Client: How does a nanobody grip a site where acidic side chains and exposed backbone sit beside greasy patches? My target is a DUF3846 domain-containing protein.

Target: MSYALKIYVKDEIVMSRKISWNDDNDLEVIQKSLNVDSADVQSLTDSIDAWVDDFGALKKGNYIIGLNINGNNYQLVGKILLLGLDNKTGKTRGLSEKEMAWISQNIHIWQKPIGFIN

Starting nanobody: EVQLVESGGGLVQPGGSLRLSCAASGFTFSSYSNSWVRQAPGKGLEWVATIMSNNGNTDYVDSVKGRFTISRDNAKKSLYLQMNSLRAEDTAVYYCAAYKNILVNSDSPFEYRGQGTLVTVSS

Here is the predicted structure of the unmutated complex.
């Protein structure tokens, strides 16, 4: 079973949701899942990437979501999709159950947005 | 100190052309995506064009497609907007912007914006 983790804001509260992910999915599915025309990516670990709207910082009112991993602070604009990276092929893949457990234990997601795009 | 300084605005007749420039300093220009936004008299800001830092891909608002071209020169830390076939509705203050969607261990803002350059298209 492979997953993505969607992180988003509802009623000014940061929510996360596990989504079933097909490992055959491509960048178009990432864009569709985020409802965006172009996606930006940030490596969080050697094997976990965060995907966001490539135009997010240009959209007034978008919330800024905070993550902390091993003392590193990430500020990301808008909805976030966490996915795996296959280091052998360089291709995006779903997260394993083991990776989902690791994320739960090691990534701190702020419960409220840390700001918004003016 | 971060600076984005627009130039190249002016008065032009409909059907004419202008080339806007934006000179950047005080930050790592090549790591930011860039956009042009405009504000017509009495209206809100309208996004015009973007060029992405990661792959150089461009996108435009429909009303300027085929008439405007965004480009950048990382060595000169400069952003450009070539505006052809200008129309009265293109009259606006044009702003250069630099932005990121993700900050890592950083206190930088997500967007820097210049002071603007006025473009007036009138007969």
């Amino acid at each position: 079973m492979s997953y993505a983790l969607k992180i988003y804001v509802k009623d000014e509260i940061v929510m996360s949701r596990k989504i079933s992910w097909n490992d055959d999915n491509d960048l178009e599915v990432i864009q569709k899942s985020l409802n965006v025309d172009s996606a930006d990516v940030q490596s969080l670990t050697d094997s976990i990437d965060a995907w966001v709207d490539d135009f997010g910082a240009l959209k007034k009112g978008n919330y800024i979501i905070g993550l902390n991993i091993n003392g590193n602070n990430y500020q990301l604009v808008g909805k976030i999709l966490l996915l795996g990276l296959d280091n052998k092929t360089g291709k995006t893949r779903g997260l394993s159950e083991k990776e989902m457990a690791w994320i739960s234990q090691n990534i701190h997601i702020w419960q409220k947005p840390i700001g918004f795009i003016n | 100190e971060v600076q984005l300084v627009e130039s190249g605005g002016g008065l032009v007749q409909p059907g004419g052309s202008l080339r806007l420039s934006c000179a950047a300093s005080g930050f790592t220009f090549s790591s930011y995506s860039n956009s042009w936004v405009r504000q017509a008299p009495g209206k809100g800001l309208e996004w015009v064009a973007t060029i992405m830092s990661n792959n150089g891909n461009t996108d435009y608002v429909d009303s300027v497609k085929g008439r405007f071209t965004i480009s950048r020169d990382n060595a000169k830390k400069s952003l450009y907007l070539q505006m052809n076939s200008l129309r009265a509705e293109d009259t606006a203050v044009y702003y250069c912007a630099a932005y990121k969607n993700i900050l890592v261990n950083s206190d930088s803002p997500f967007e820097y914006r210049g002071q603007g350059t006025l473009v007036t298209v009138s007969s």

Consultant: It has to cover the nonpolar surface while giving partners to the polar groups it takes out of water. All structures and binding effects here are inferred by computation, not observed. Numbering is sequential along each chain, with no antibody scheme.

In the starting model, the binder's CDR3 runs along target residues N72 to V77, and its N101 hydrogen-bonds to target D40 and several backbone groups. Binder W47, T50 and M52 gather around target F55. Each mutant is compared with the incumbent, the best design so far.

Client: Could Y99R with F110L give the binder a tighter hold?

Consultant: No, a far looser hold is predicted. In CDR3, Y99 hydrogen-bonds to the backbone of target D54 and rests against A57 and L58, while binder F110 covers target I64, Q75, V77 and I117. Both aromatic rings are gone and the mutant has no reliable pose, so the blame can't be divided.

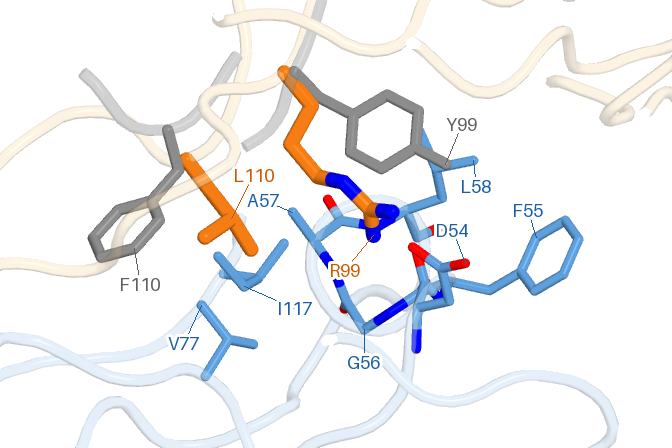
Y99R and F110L on the earlier design's pose near target D54, L58 and V77, with old side chains gray, new ones orange and target residues blue. The close-ups each come from a single predicted structure, whose polar contacts are dashed; the description keeps to bonds found in a majority of the models.

Client: Is the L103P mutant going to bind worse?

Consultant: Yes, far worse in the prediction. Binder L103, in CDR3, makes a backbone-to-backbone hydrogen bond with target Q75. Proline has no amide hydrogen and restricts the backbone, which may be why no convincing complex emerges.

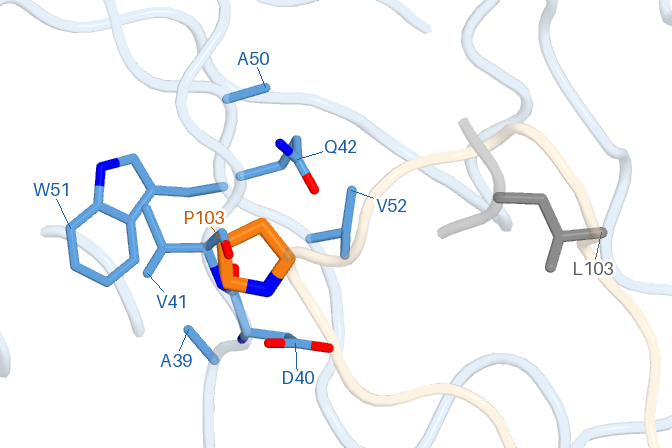
L103P laid onto the earlier design's pose, with target D40, Q42 and V52.

Client: How does N54R compare with the incumbent in affinity?

Consultant: It is predicted to outperform it. Binder N54, in CDR2, only grazes target D40 and D54, whereas arginine forms salt bridges with both. Its reach and positive charge seem to suit this acidic pair. N54R is carried forward in the new incumbent.

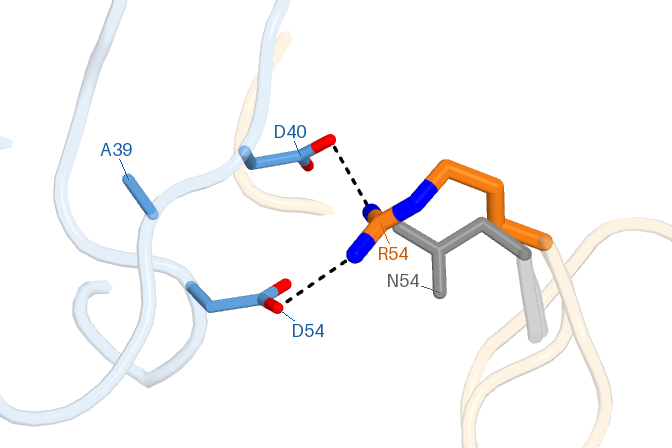
N54R beside target A39, D40 and D54.

Client: Were this new incumbent to carry L103P, how would it fare?

Consultant: Likely far worse. The modelled backbone bond to target Q75 again gives way to an uncertain placement. The added arginine apparently can't compensate for proline in this stretch.

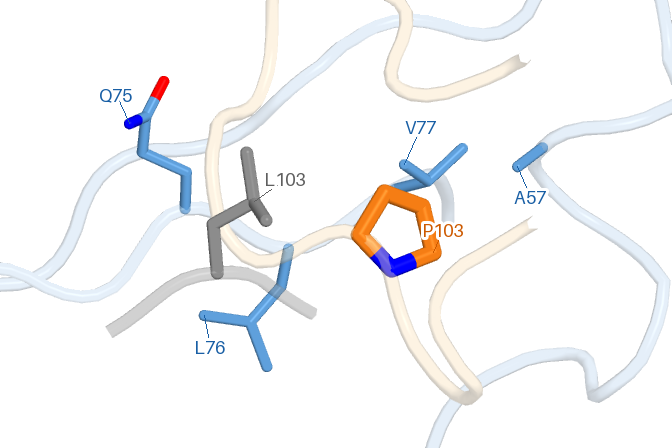
L103P laid onto the earlier design's pose, near target Q75, L76 and V77.

Client: I'm deciding whether to order Y99D. Does it bind better or worse?

Consultant: Worse; predicted binding drops steeply, and no dependable pose remains. Aspartate probably can't cover target A57 and L58 or reach the D54 backbone as tyrosine does, and it brings negative charge toward an acidic region.

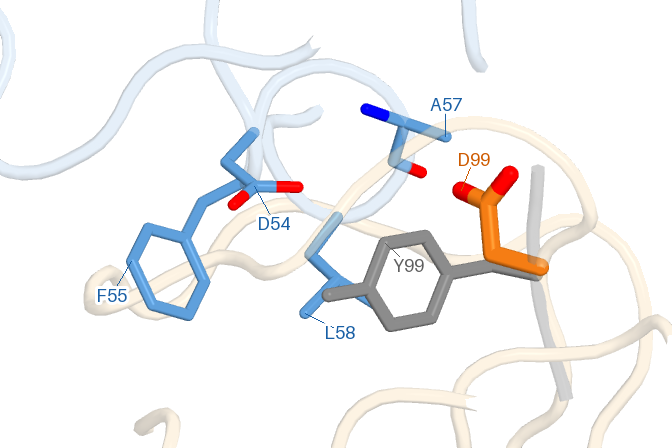
Y99D laid onto the earlier design's pose, near target D54, A57 and L58.

Client: Could I102V with V104S tighten the hold?

Consultant: No, the computed hold is much looser. In CDR3, I102 nestles against target Q42, V52 and L76; valine keeps Q42 and L76 but loses V52. Serine at binder 104 still meets target Y74, with less nonpolar surface than valine offers. Both mutations trim the packing, and this pair alone can't show which matters.

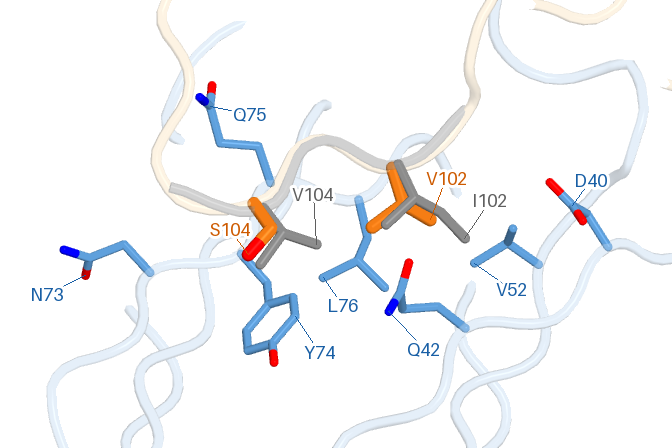
I102V and V104S among target Q42, V52, Y74 and L76.

Client: Is V104T going to bind worse?

Consultant: Yes, it is expected to bind worse. Threonine lies against target Y74 just as valine does, but swaps a methyl for a hydroxyl. With the shape so similar, the likely cost is added polarity against the ring.

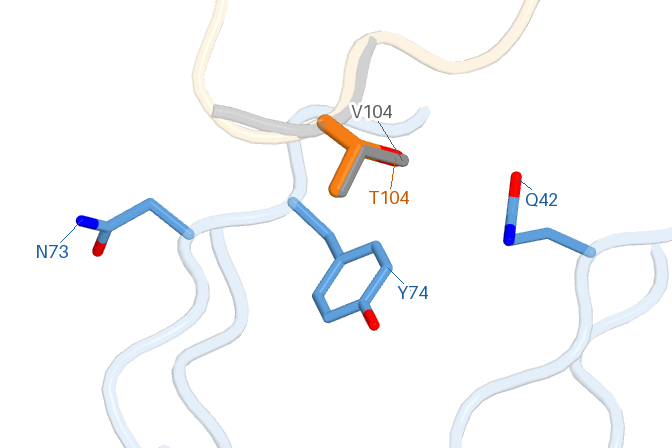
V104T beside target Q42, N73 and Y74.

Client: How does V104S alone compare with the incumbent?

Consultant: Its predicted affinity falls far short. Valine's contact with target Y74 is replaced by no trustworthy pose. Serine has one carbon fewer than threonine, so the trend suggests that Y74 needs nonpolar cover. This mutation could by itself account for the loss seen alongside I102V.

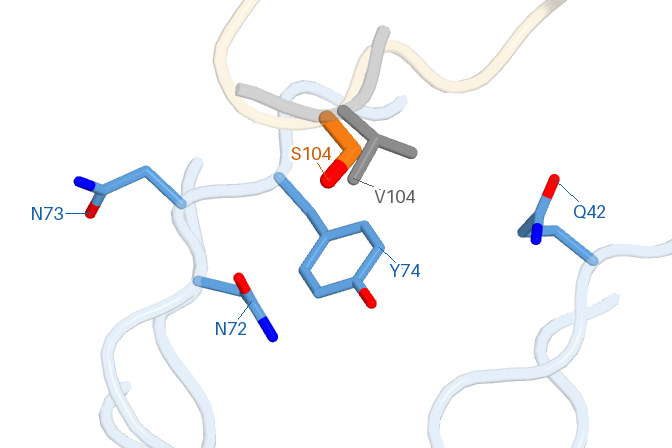
V104S with target Q42, N72, N73 and Y74.

Client: Were the binder to carry L103D and F110Y, how would it fare?

Consultant: Likely far worse, and it is modelled in a different pose. Binder residue 103 loses its backbone bond to target Q75 and merely brushes K18. Binder residue 110 leaves its patch for target I7, V14, S16, I103 and I109, with hydrogen bonds to target backbone there. These contacts probably reflect a disrupted original fit, though neither mutation can be singled out.

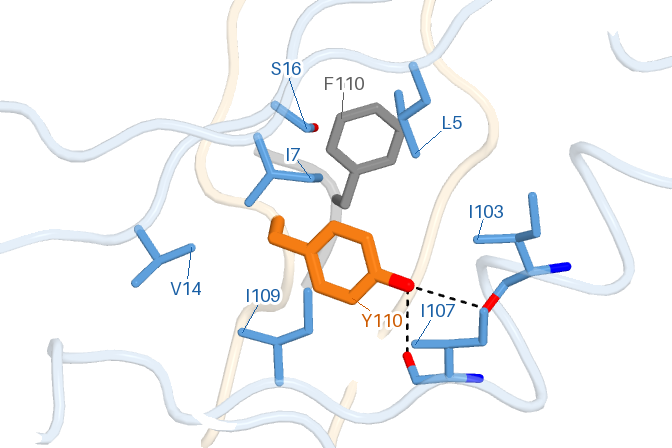
F110Y with the old binder laid onto the new pose, near target I7, V14, I103 and I109.

Client: I'm considering ordering Y99V. Better or worse?

Consultant: Worse; computed binding drops sharply, with no well-defined complex. Valine is nonpolar, but it can't make tyrosine's hydrogen bond to target D54 and has less reach toward A57 and L58. Taken with aspartate, this suggests that the position needs tyrosine's ring, its hydroxyl or both.

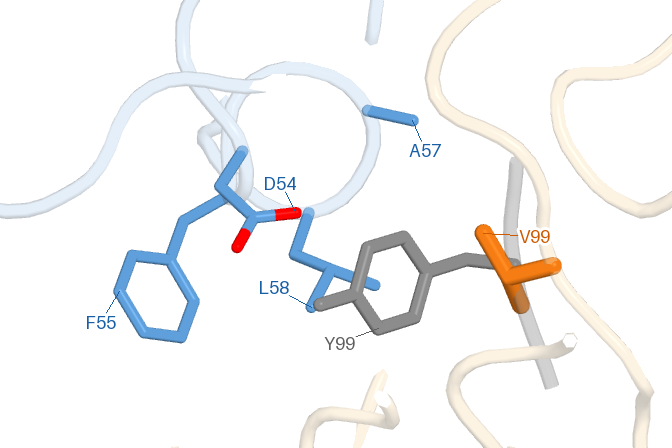
Y99V near target D54, F55, A57 and L58.

Client: Could E111S give a tighter hold?

Consultant: No, the predicted hold stays similar. Binder E111, in CDR3, only skims target L58, and serine only skims A57. The position appears peripheral, and the incumbent keeps its glutamate.

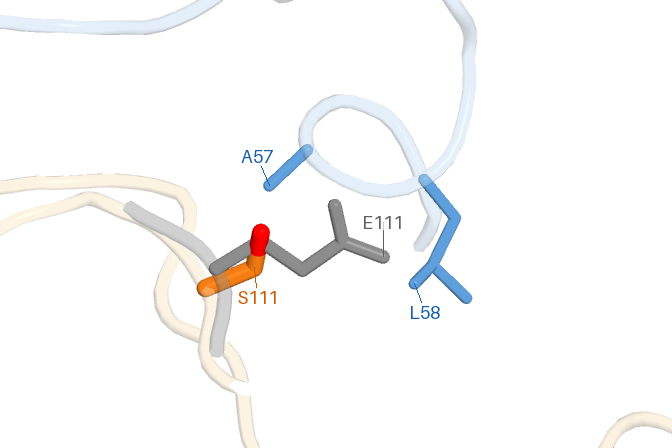
E111S beside target A57 and L58.

Client: Is I102V alone going to bind worse?

Consultant: No, about equally in the prediction. Valine retains target Q42 and L76, and losing V52 seems to cost little. That points to V104S as the main liability in their double mutant. The incumbent keeps I102.

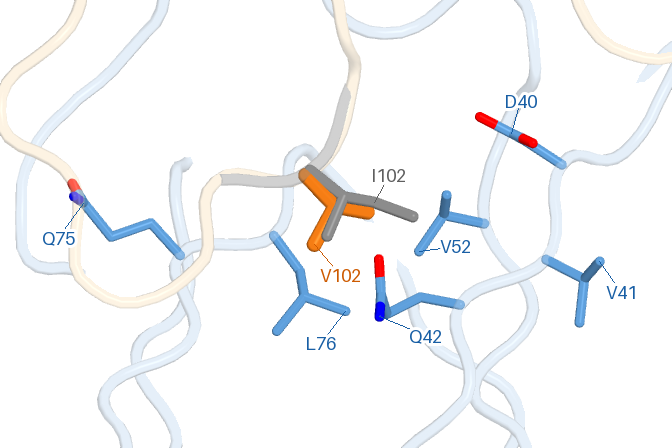
I102V among target Q42, V52 and L76.

Client: I'd like to know how F110H compares in affinity.

Consultant: It is predicted to fall short of the incumbent. Histidine touches the same target residues, I64, Q75, V77 and I117, and binder L103 even gains packing against target Q75. A smaller, more polar ring presumably suits this largely hydrophobic patch less well.

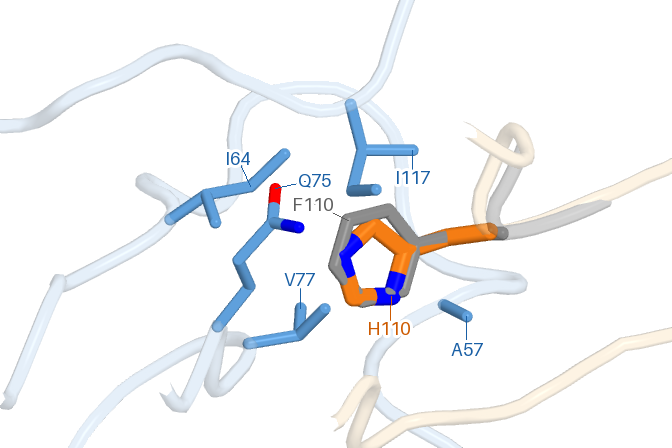
F110H against target I64, Q75, V77 and I117.

Client: Were the binder to carry I102L, how would it fare?

Consultant: Far worse, by the prediction. Leucine keeps target Q42 and L76 and loses V52, exactly as valine does, so the contacts don't explain the gap. Isoleucine and valine both branch at the beta carbon, while leucine branches farther out; that shape may matter for the fit or for keeping CDR3 extended.

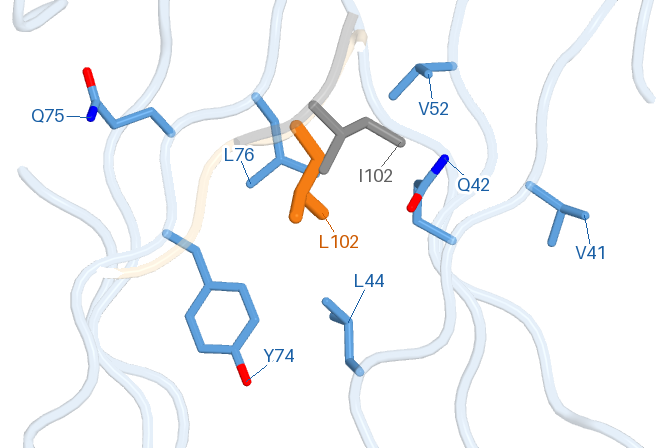
I102L among target Q42, V52, Y74 and L76.

Client: I'm weighing an order for N34T with V104R. Does it bind better or worse?

Consultant: Better; predicted binding improves. Arginine at binder 104 preserves the packing against target Y74 and adds hydrogen bonds to N72 and Y74. Its hydrocarbon stem plausibly gives the cover that serine and threonine lack, while carrying the polar group farther out. Binder residue 34, in CDR1, has no persistent target contact before or after, but an indirect effect is possible, so the credit belongs to the pair. Both mutations join the incumbent.

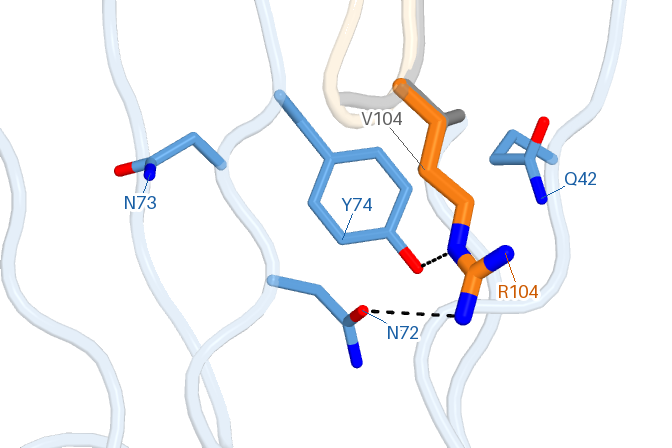
V104R beside target N72, N73 and Y74.

Client: Could N105S tighten the hold?

Consultant: No, a far looser hold is expected. Binder N105, in CDR3, lies against target N72 and hydrogen-bonds to it and to the N73 backbone. The serine mutant can't be placed with confidence; its side chain is probably too short to sustain that network.

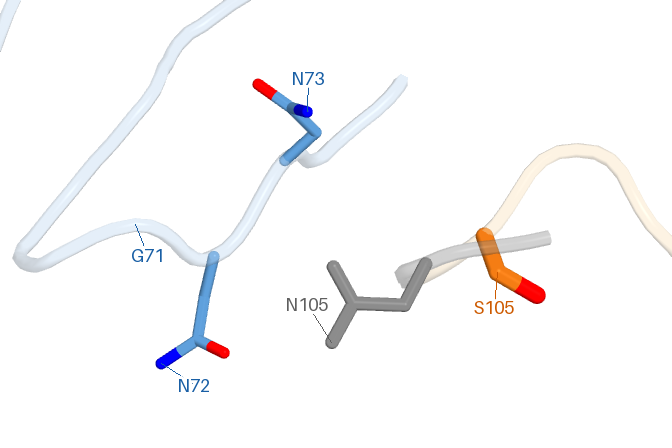
N105S near target G71, N72 and N73.

Client: Which design ranks highest overall?

Consultant: The one carrying N34T, N54R and V104R. It is predicted to bind far better than the start, with a confidently modelled interface.

Its sequence: EVQLVESGGGLVQPGGSLRLSCAASGFTFSSYSTSWVRQAPGKGLEWVATIMSRNGNTDYVDSVKGRFTISRDNAKKSLYLQMNSLRAEDTAVYYCAAYKNILRNSDSPFEYRGQGTLVTVSS

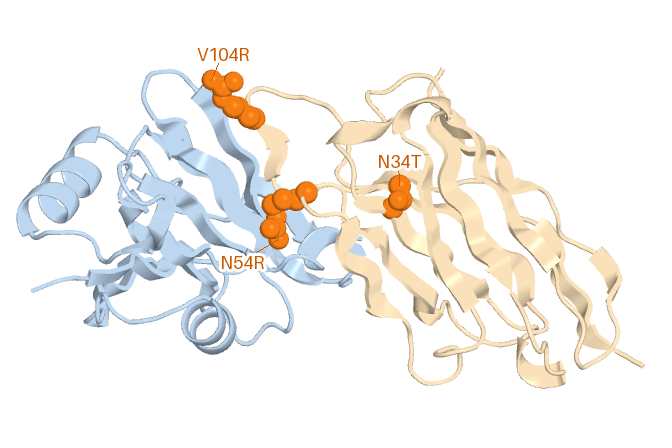
The whole final complex, with the target pale blue, the binder pale orange and the side chains of N34T, N54R and V104R as orange spheres.

Client: What does this target want from a binder?

Consultant: The predictions favor a CDR3 that pairs with the target's backbone through binder residues 101, 103 and 105. Around that pairing, they favor tyrosine at 99, a beta-branched hydrophobic residue at 102, asparagine at 105 and phenylalanine at 110. Arginine at binder 54 suits target D40 and D54, and arginine at binder 104, assessed only with T34, suits target N72 and Y74. Binder N101 and the W47, T50 and M52 cluster also carry the modelled interface, though no mutant tests them, while 111 tolerates serine.

The predictions argue against proline at binder 103, leucine at 102, aspartate or valine at 99, serine at 105 and histidine at 110. At 104, they disfavor short polar side chains, which appear to leave the target's Y74 without enough nonpolar cover.